Substitutions in a minibinder against an ASCH domain-containing protein

The target is an ASCH domain-containing protein from Eubacteriales.

Target sequence: MRPSDIIIKRFSDLANSEQAMCVGVRPRKAYHDGIAGEIIGFTYDIVLPSRKYERISLIIEGDAIIDPELFKTENISVPIENIKNFEGKWYKNQQMADYGLSCKATGFVICKEVKL

Starting binder sequence: GEPPIPVYLYPDASSPRQHAAVERIIERLREAGLNLEFDVYESPAGSNLFEVFLEDGGLIVYYNARGKEADTVARQLLAILRAMLAYRRRKAQ

The predicted pose of the binder on its target:
């Protein structure tokens, strides 16, 4: 059994929390013949406060849950929770003797946060 | 006294410029006399990410320092930290 055979199914096992912070959103486009086509989903830049703010990319198909335009304002973070149908898979970085993490889900819920 | 505010800084592992900026930022923040604790980690080499997280109790503030001068970052972080301390004191009442 290789590490790539292991799938993390519960976000809280990865994050040591039900909550995380989204610090960016990028569109994910369909490609054919090297040409970008329609938007098929979004990649969310997530940091994990309970894992020393370690960064992951979370891929979710469909419409944006968080408007990407929000992050054009500097220093915006959006607290999130209830990551639905989470799947994290380890992959081997061919250039490094180490593993990365590929994450996807079908949705999440936005929390409220008091800003100073 | 009051507990310190943790300041987490994430310069790019391969960026001497960003590491020098971290040293300057810490110097400027210490000169302000605030009770702070600094932890310096690293963003992935070559990422050009430069991020700061400020934490006080359950409050977390994110600051993206990429592409900013160290003195500008220090000034803006100081303003945020003073606001966080003001909020802490209001909540304690």
């Amino acid at each position: 059994m290789r590490p790539s055979d292991i799938i993390i199914k519960r976000f809280s096992d990865l994050a040591n929390s039900e909550q995380a912070m989204c610090v960016g959103v990028r569109p994910r486009k369909a490609y054919h013949d090297g040409i970008a086509g329609e938007i098929i989903g979004f990649t969310y830049d997530i940091v994990l406060p309970s894992r020393k703010y370690e960064r992951i990319s979370l891929i979710i198909e469909g419409d944006a849950i968080i408007d990407p335009e929000l992050f054009k304002t500097e220093n915006i973070s959006v607290p999130i929770e209830n990551i639905k149908n989470f799947e994290g898979k380890w992959y081997k970085n061919q250039q490094m003797a180490d593993y990365g993490l590929s994450c996807k889900a079908t949705g999440f819920v936005i929390c409220k946060e008091v800003k100073l | 006294g009051e507990p310190p505010i943790p300041v987490y800084l994430y310069p790019d592992a391969s960026s001497p410029r960003q590491h020098a900026a971290v040293e300057r930022i810490i110097e400027r923040l210490r000169e302000a006399g605030l009770n702070l604790e600094f932890d310096v980690y690293e963003s992935p080499a070559g990422s050009n990410l430069f991020e700061v997280f400020l934490e006080d109790g359950g409050l977390i503030v994110y600051y993206n320092a990429r592409g900013k001068e160290a003195d500008t970052v220090a000034r803006q972080l100081l303003a945020i930290l003073r606001a966080m301390l003001a909020y802490r004191r209001r909540k304690a009442q």

Every structure and outcome here comes from computational prediction, and none has been measured in the lab.

The first trial is Y87V, in the binder's second helix, where the tyrosine rests against target L116. The substitution is predicted to be tolerated. Valine makes no lasting contact with the target, which suggests that this packing adds little. The starting sequence remains the working design.

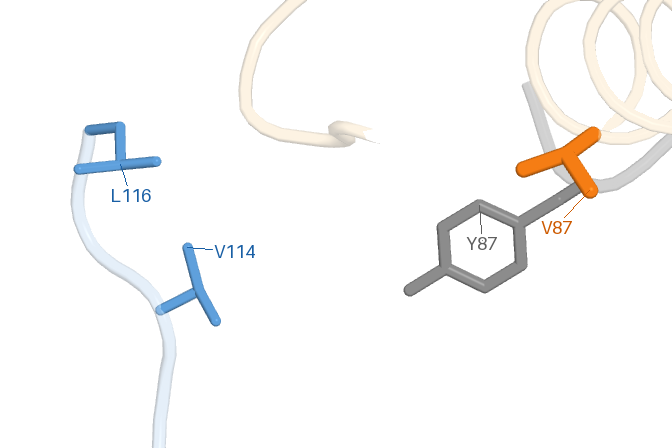
Y87V near target V114 and L116, with the old side chain in gray, the new one in orange and target residues in blue. Throughout, dashed lines are the polar contacts of just the one model drawn; the text follows the consensus of the predictions, so the two can differ.

G58N changes a binder loop glycine that has no consistent target contact. The modelled interaction is essentially unchanged. Asparagine finds no partner either, and glycine stays.

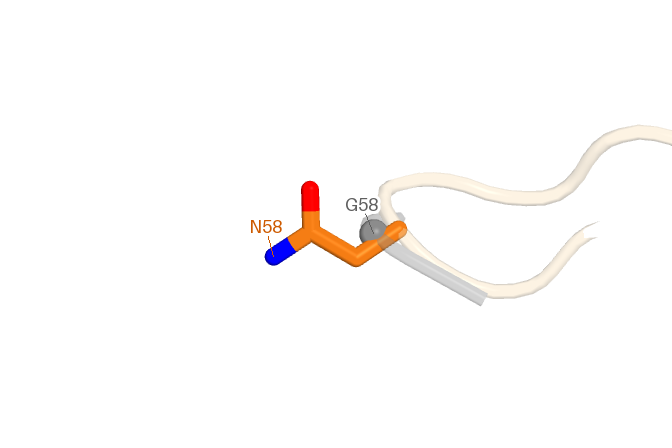
G58N, with no target residue close enough to draw.

Y10R sits in the binder's first strand, where tyrosine hydrogen-bonds to the backbone of target K52 and lies against target Y53. The modelled interaction gets stronger, and R10 enters the working design. Arginine hydrogen-bonds to the backbone of target Y53, while binder D39 gains a salt bridge with target K52. A long, flexible hydrogen-bond donor may suit this stretch of backbone better than a rigid ring.

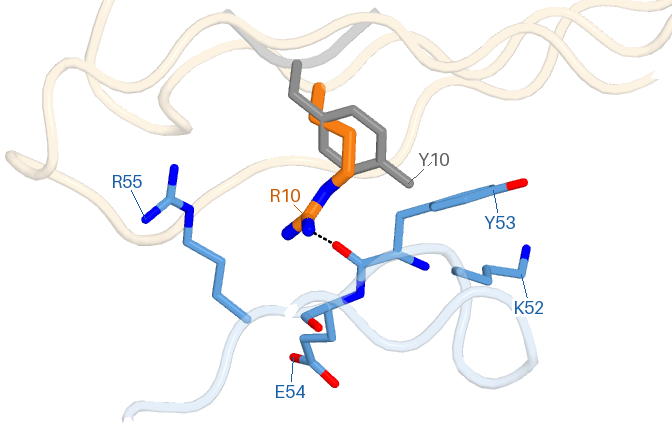
Y10R beside target K52, Y53, E54 and R55.

Y87M returns to the helix tyrosine, which now only grazes target L116. The prediction hardly moves, so Y87 stays. Methionine has no stable target contact, although binder I60 now meets L116. As with valine, the side chain at 87 seems to matter little.

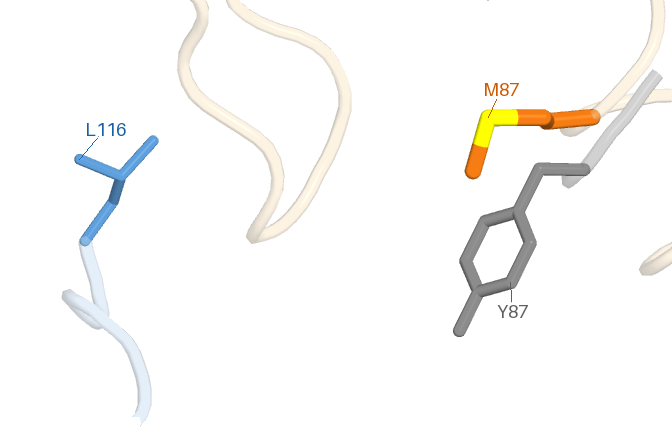
Y87M near target L116.

I60L alters the binder's fourth strand, where isoleucine nestles against target M21, P49 and Y53. This is predicted to be damaging and is not kept. Leucine retains M21 and P49 but loses Y53. Elsewhere, a salt bridge forms between binder R10 and target E54, and the one between binder D39 and target K52 disappears. Leucine branches farther from the backbone than isoleucine, a shape that may fit this patch less well.

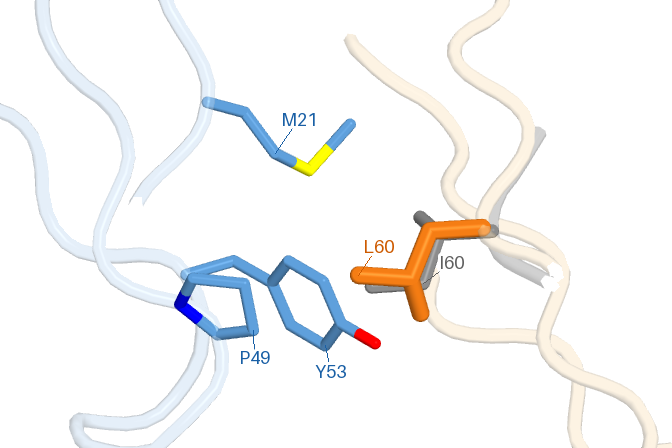
I60L among target M21, P49 and Y53.

I60V shortens the same isoleucine, with its three target partners, by one carbon. The modelled interaction holds about level, and I60 remains. Valine gives up target P49 but keeps M21 and Y53. Taken with the leucine result, this suggests that branching near the backbone, and the contact with Y53, count for more than size.

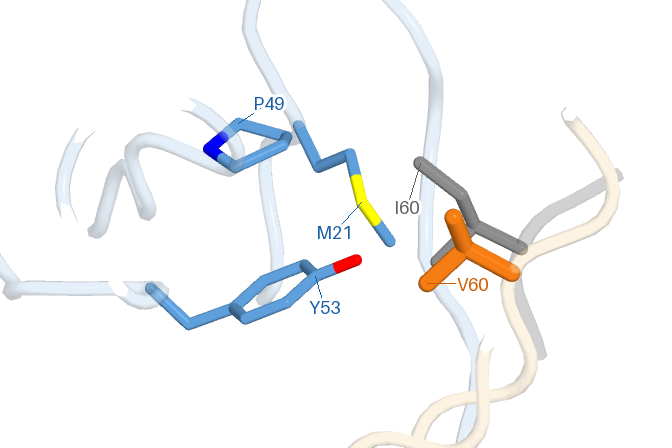
I60V among target M21, P49 and Y53.

Y8I replaces a tyrosine in the binder's first strand that leans on target Y53. The substitution is predicted to be advantageous and is carried forward. Isoleucine still touches Y53, binder F53 gains packing with target M21, and binder E55 gains packing with target Y53, though the salt bridge from binder D39 to target K52 is lost. The smaller hydrophobic side chain may let its neighbours settle closer to the target.

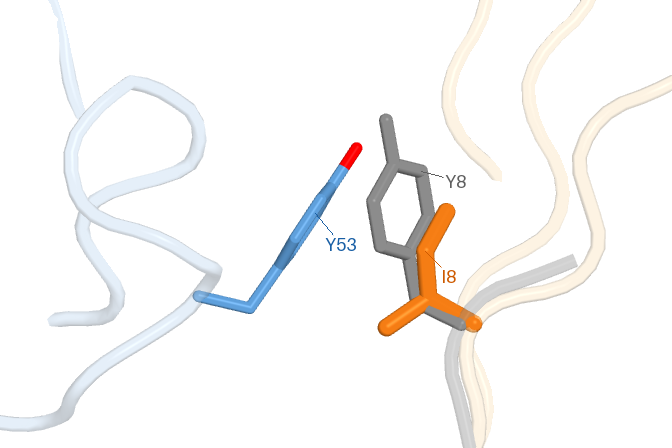
Y8I next to target Y53.

E51D shortens a glutamate in the binder's third strand that forms a salt bridge with target R55. The modelled interaction strengthens, so D51 joins the working design. Aspartate keeps the bridge, binder R10 gains a hydrogen bond to the backbone of target K52, and binder Y62 loses its packing with target S77. Holding the same charge on a shorter arm may allow a better fit nearby.

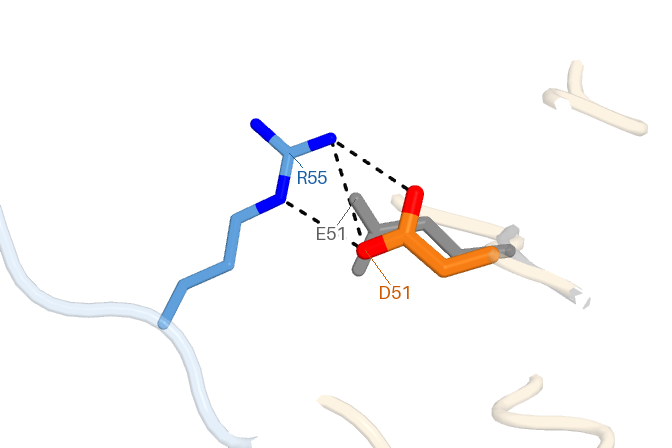
E51D next to target R55.

Y62N changes a tyrosine in the binder's fourth strand that lies against target V23 and N75 and hydrogen-bonds to target R55. The modelled interaction gets much weaker, and Y62 is retained. Asparagine still touches V23 and makes a backbone hydrogen bond with N75, but the bond to R55 is gone. Binder I60 gains a backbone hydrogen bond to target S77, while binder F53 and Y63 lose packing with target M21 and N75, respectively, and binder E55 loses its hydrogen bond to target Y53. The large ring probably supports the interface well beyond its own contacts.

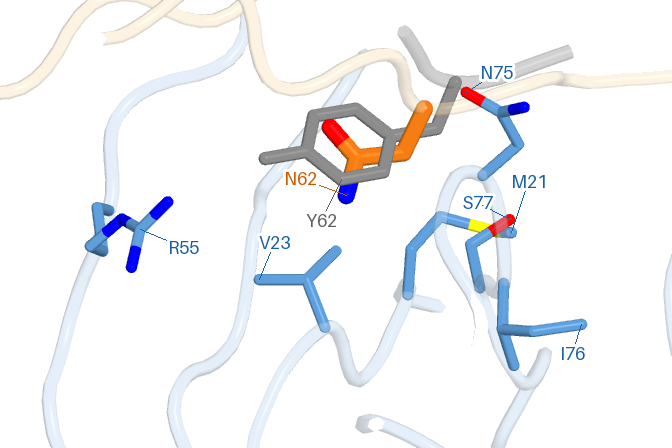
Y62N with target residues including V23, R55 and N75.

F53L swaps out a phenylalanine in the binder's third strand that contacts target M21, V47 and Y53. It is predicted to be severely damaging and is set aside. Leucine keeps V47 and Y53 but misses M21, and the binder shifts on the target. Binder L49, I60 and Y62 lose their packing with target R55, Y53 and N75, respectively, although I60 gains a backbone hydrogen bond to target S77. The broad aromatic ring appears to be needed to span this patch and seat the binder.

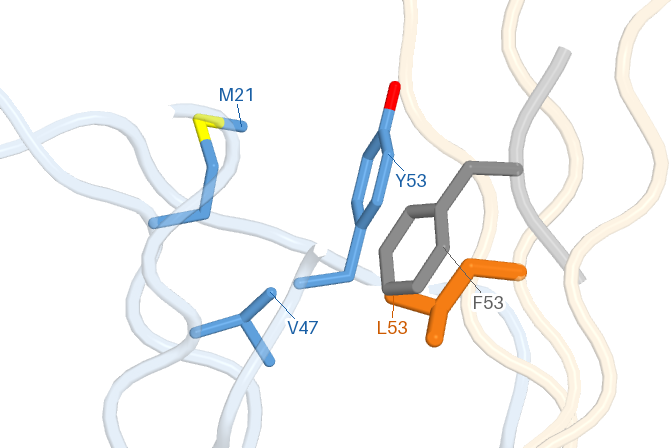
F53L among target M21, V47 and Y53.

E55S, farther along that binder strand, replaces a glutamate that hydrogen-bonds to target Y53. The change is predicted to be tolerated, and the working design keeps E55. Serine only brushes Y53, so this hydrogen bond seems dispensable on its own.

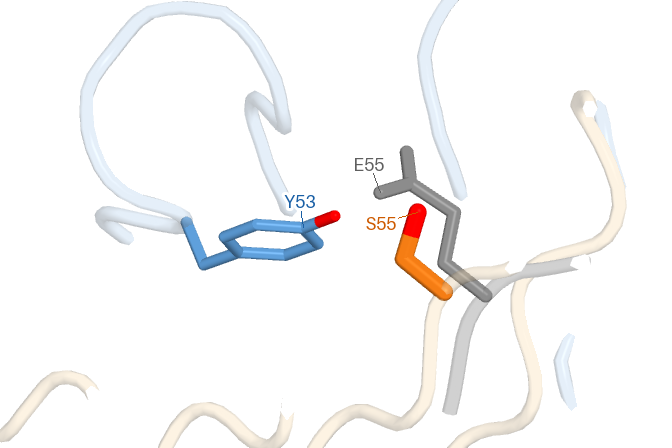
E55S next to target Y53.

Y63F takes the hydroxyl off a tyrosine in the binder's fourth strand that rests on target N75. Little changes in the modelled interaction, and Y63 stays. Phenylalanine makes the same contact, suggesting that the hydroxyl contributes little.

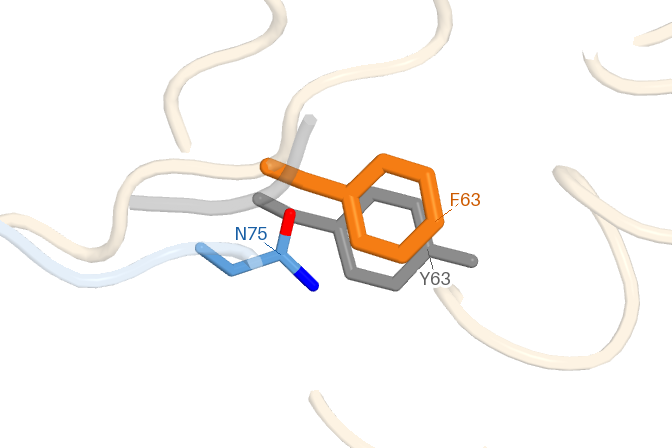
Y63F next to target N75.

Q76S lies in the binder's second helix, where glutamine has no regular partner on the target. The predicted effect is neutral, leaving Q76 in place. Serine has no partner either, which probably explains the indifference.

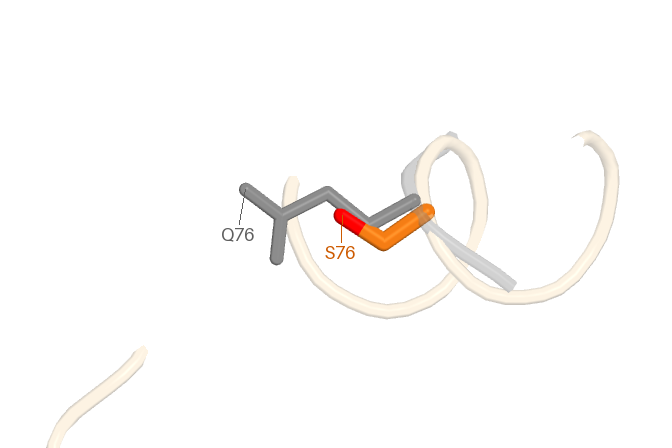
Q76S, with no target residue near enough to show.

D51P puts proline in place of the binder aspartate that pairs with target R55. The modelled interaction weakens sharply, and the substitution is dropped. Proline has no lasting target contact, and the binder adopts a different pose. Proline lacks both the negative charge and the backbone NH used in strand pairing, so either loss could contribute.

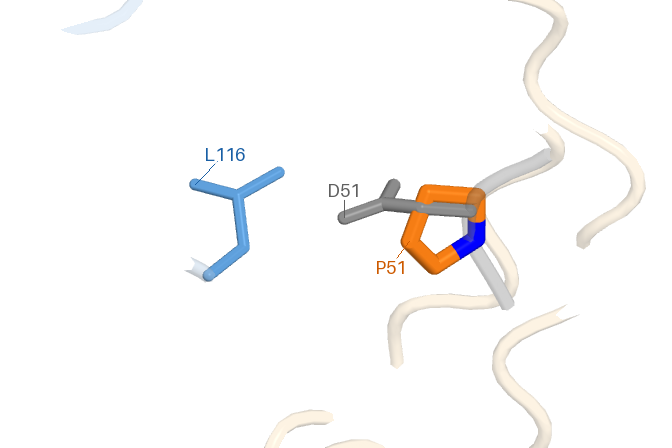
D51P, with the old binder overlaid on the new pose and target L116 drawn.

S43E adds a negative charge to a binder loop, at a serine with no consistent target contact. This is predicted to be tolerated, with no clear gain, so S43 remains. Glutamate just reaches target R55, apparently too glancingly for the opposite charges to help.

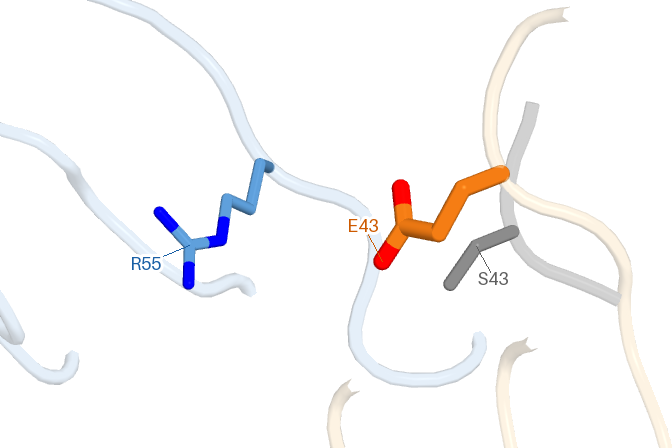
S43E near target R55.

D51H exchanges the binder aspartate, with its salt bridge to target R55, for histidine. The substitution is predicted to be highly damaging, and D51 stays. No reliable bound arrangement emerges, so there are no new contacts to interpret. Histidine is bulkier and mostly uncharged but has an ordinary backbone, which points to the lost charge as a likely problem shared with proline.

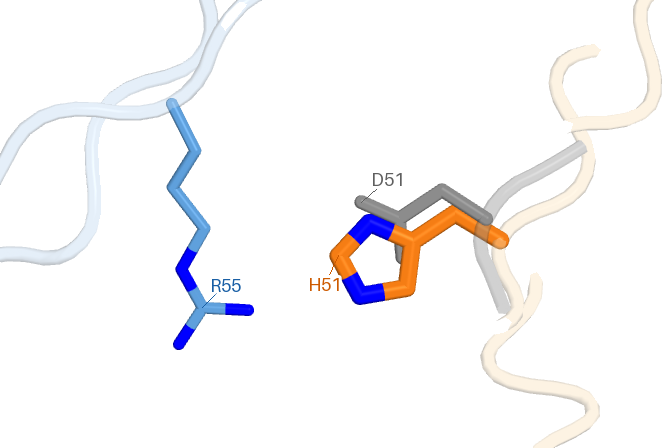
D51H with target R55.

Y62R places arginine where the binder tyrosine meets target V23 and N75 and hydrogen-bonds to target R55. The modelled interaction becomes far weaker, and tyrosine is kept. Arginine hydrogen-bonds to the backbones of target V23 and I76 and lies against V23 and S77, but brings a positive charge close to target R55. Binder R10 gains a salt bridge with target E54, and binder L59 meets target L116. Repulsion may outweigh these additions, and the asparagine result suggests that losing the tyrosine is costly in itself.

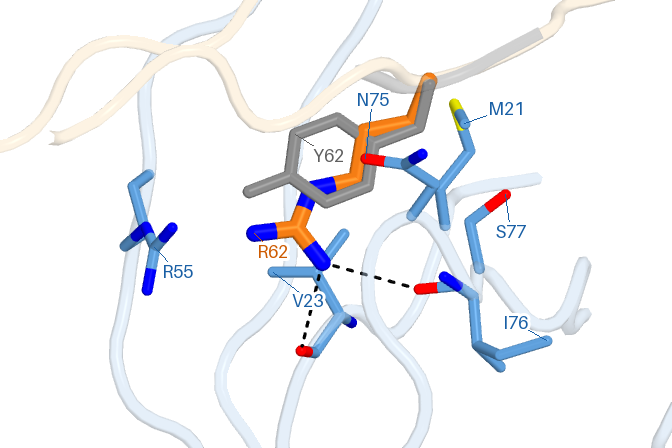
Y62R with target residues including V23, R55, I76 and S77.

The best design in the series carries Y8I+Y10R+E51D. Its modelled interaction is much stronger than that of the starting binder, and its interface is predicted with confidence.

Final binder sequence: GEPPIPVILRPDASSPRQHAAVERIIERLREAGLNLEFDVYESPAGSNLFDVFLEDGGLIVYYNARGKEADTVARQLLAILRAMLAYRRRKAQ

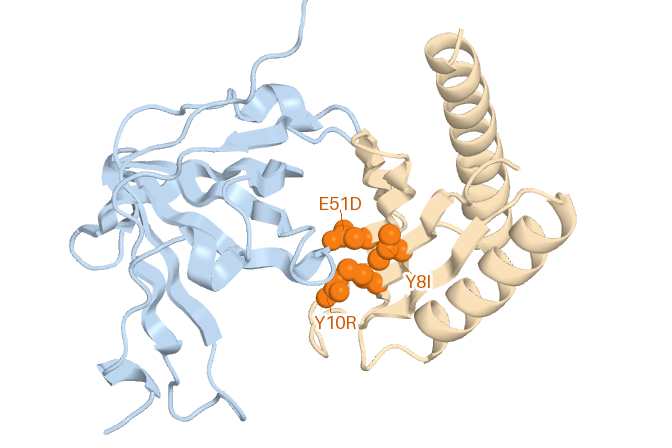
The whole final complex, with the target in pale blue, the binder in pale orange and the side chains of Y8I+Y10R+E51D as orange spheres.

For this target, the predictions favor a binder whose strands cover the hydrophobic patch of target M21, V47, P49 and Y53. On the binder, that means phenylalanine at 53, isoleucine or valine at 60, and isoleucine rather than tyrosine at 8. Around the patch, they favor arginine at 10 to hydrogen-bond with the backbone of target K52 and Y53, an acidic residue at 51, preferably aspartate, to pair with target R55, and tyrosine at 62 to connect target V23, N75 and R55. Binder Y41, L49, N64 and K68 also contact the target, but their preferences are untested.

Binder positions 43, 55, 58, 63, 76 and 87 accept the substitutions tried with little predicted effect. The changes to avoid, according to the predictions, are leucine at 60, loss of the aromatic ring at 53 or 62, loss of the negative charge at 51, and a positive charge at 62 beside target R55.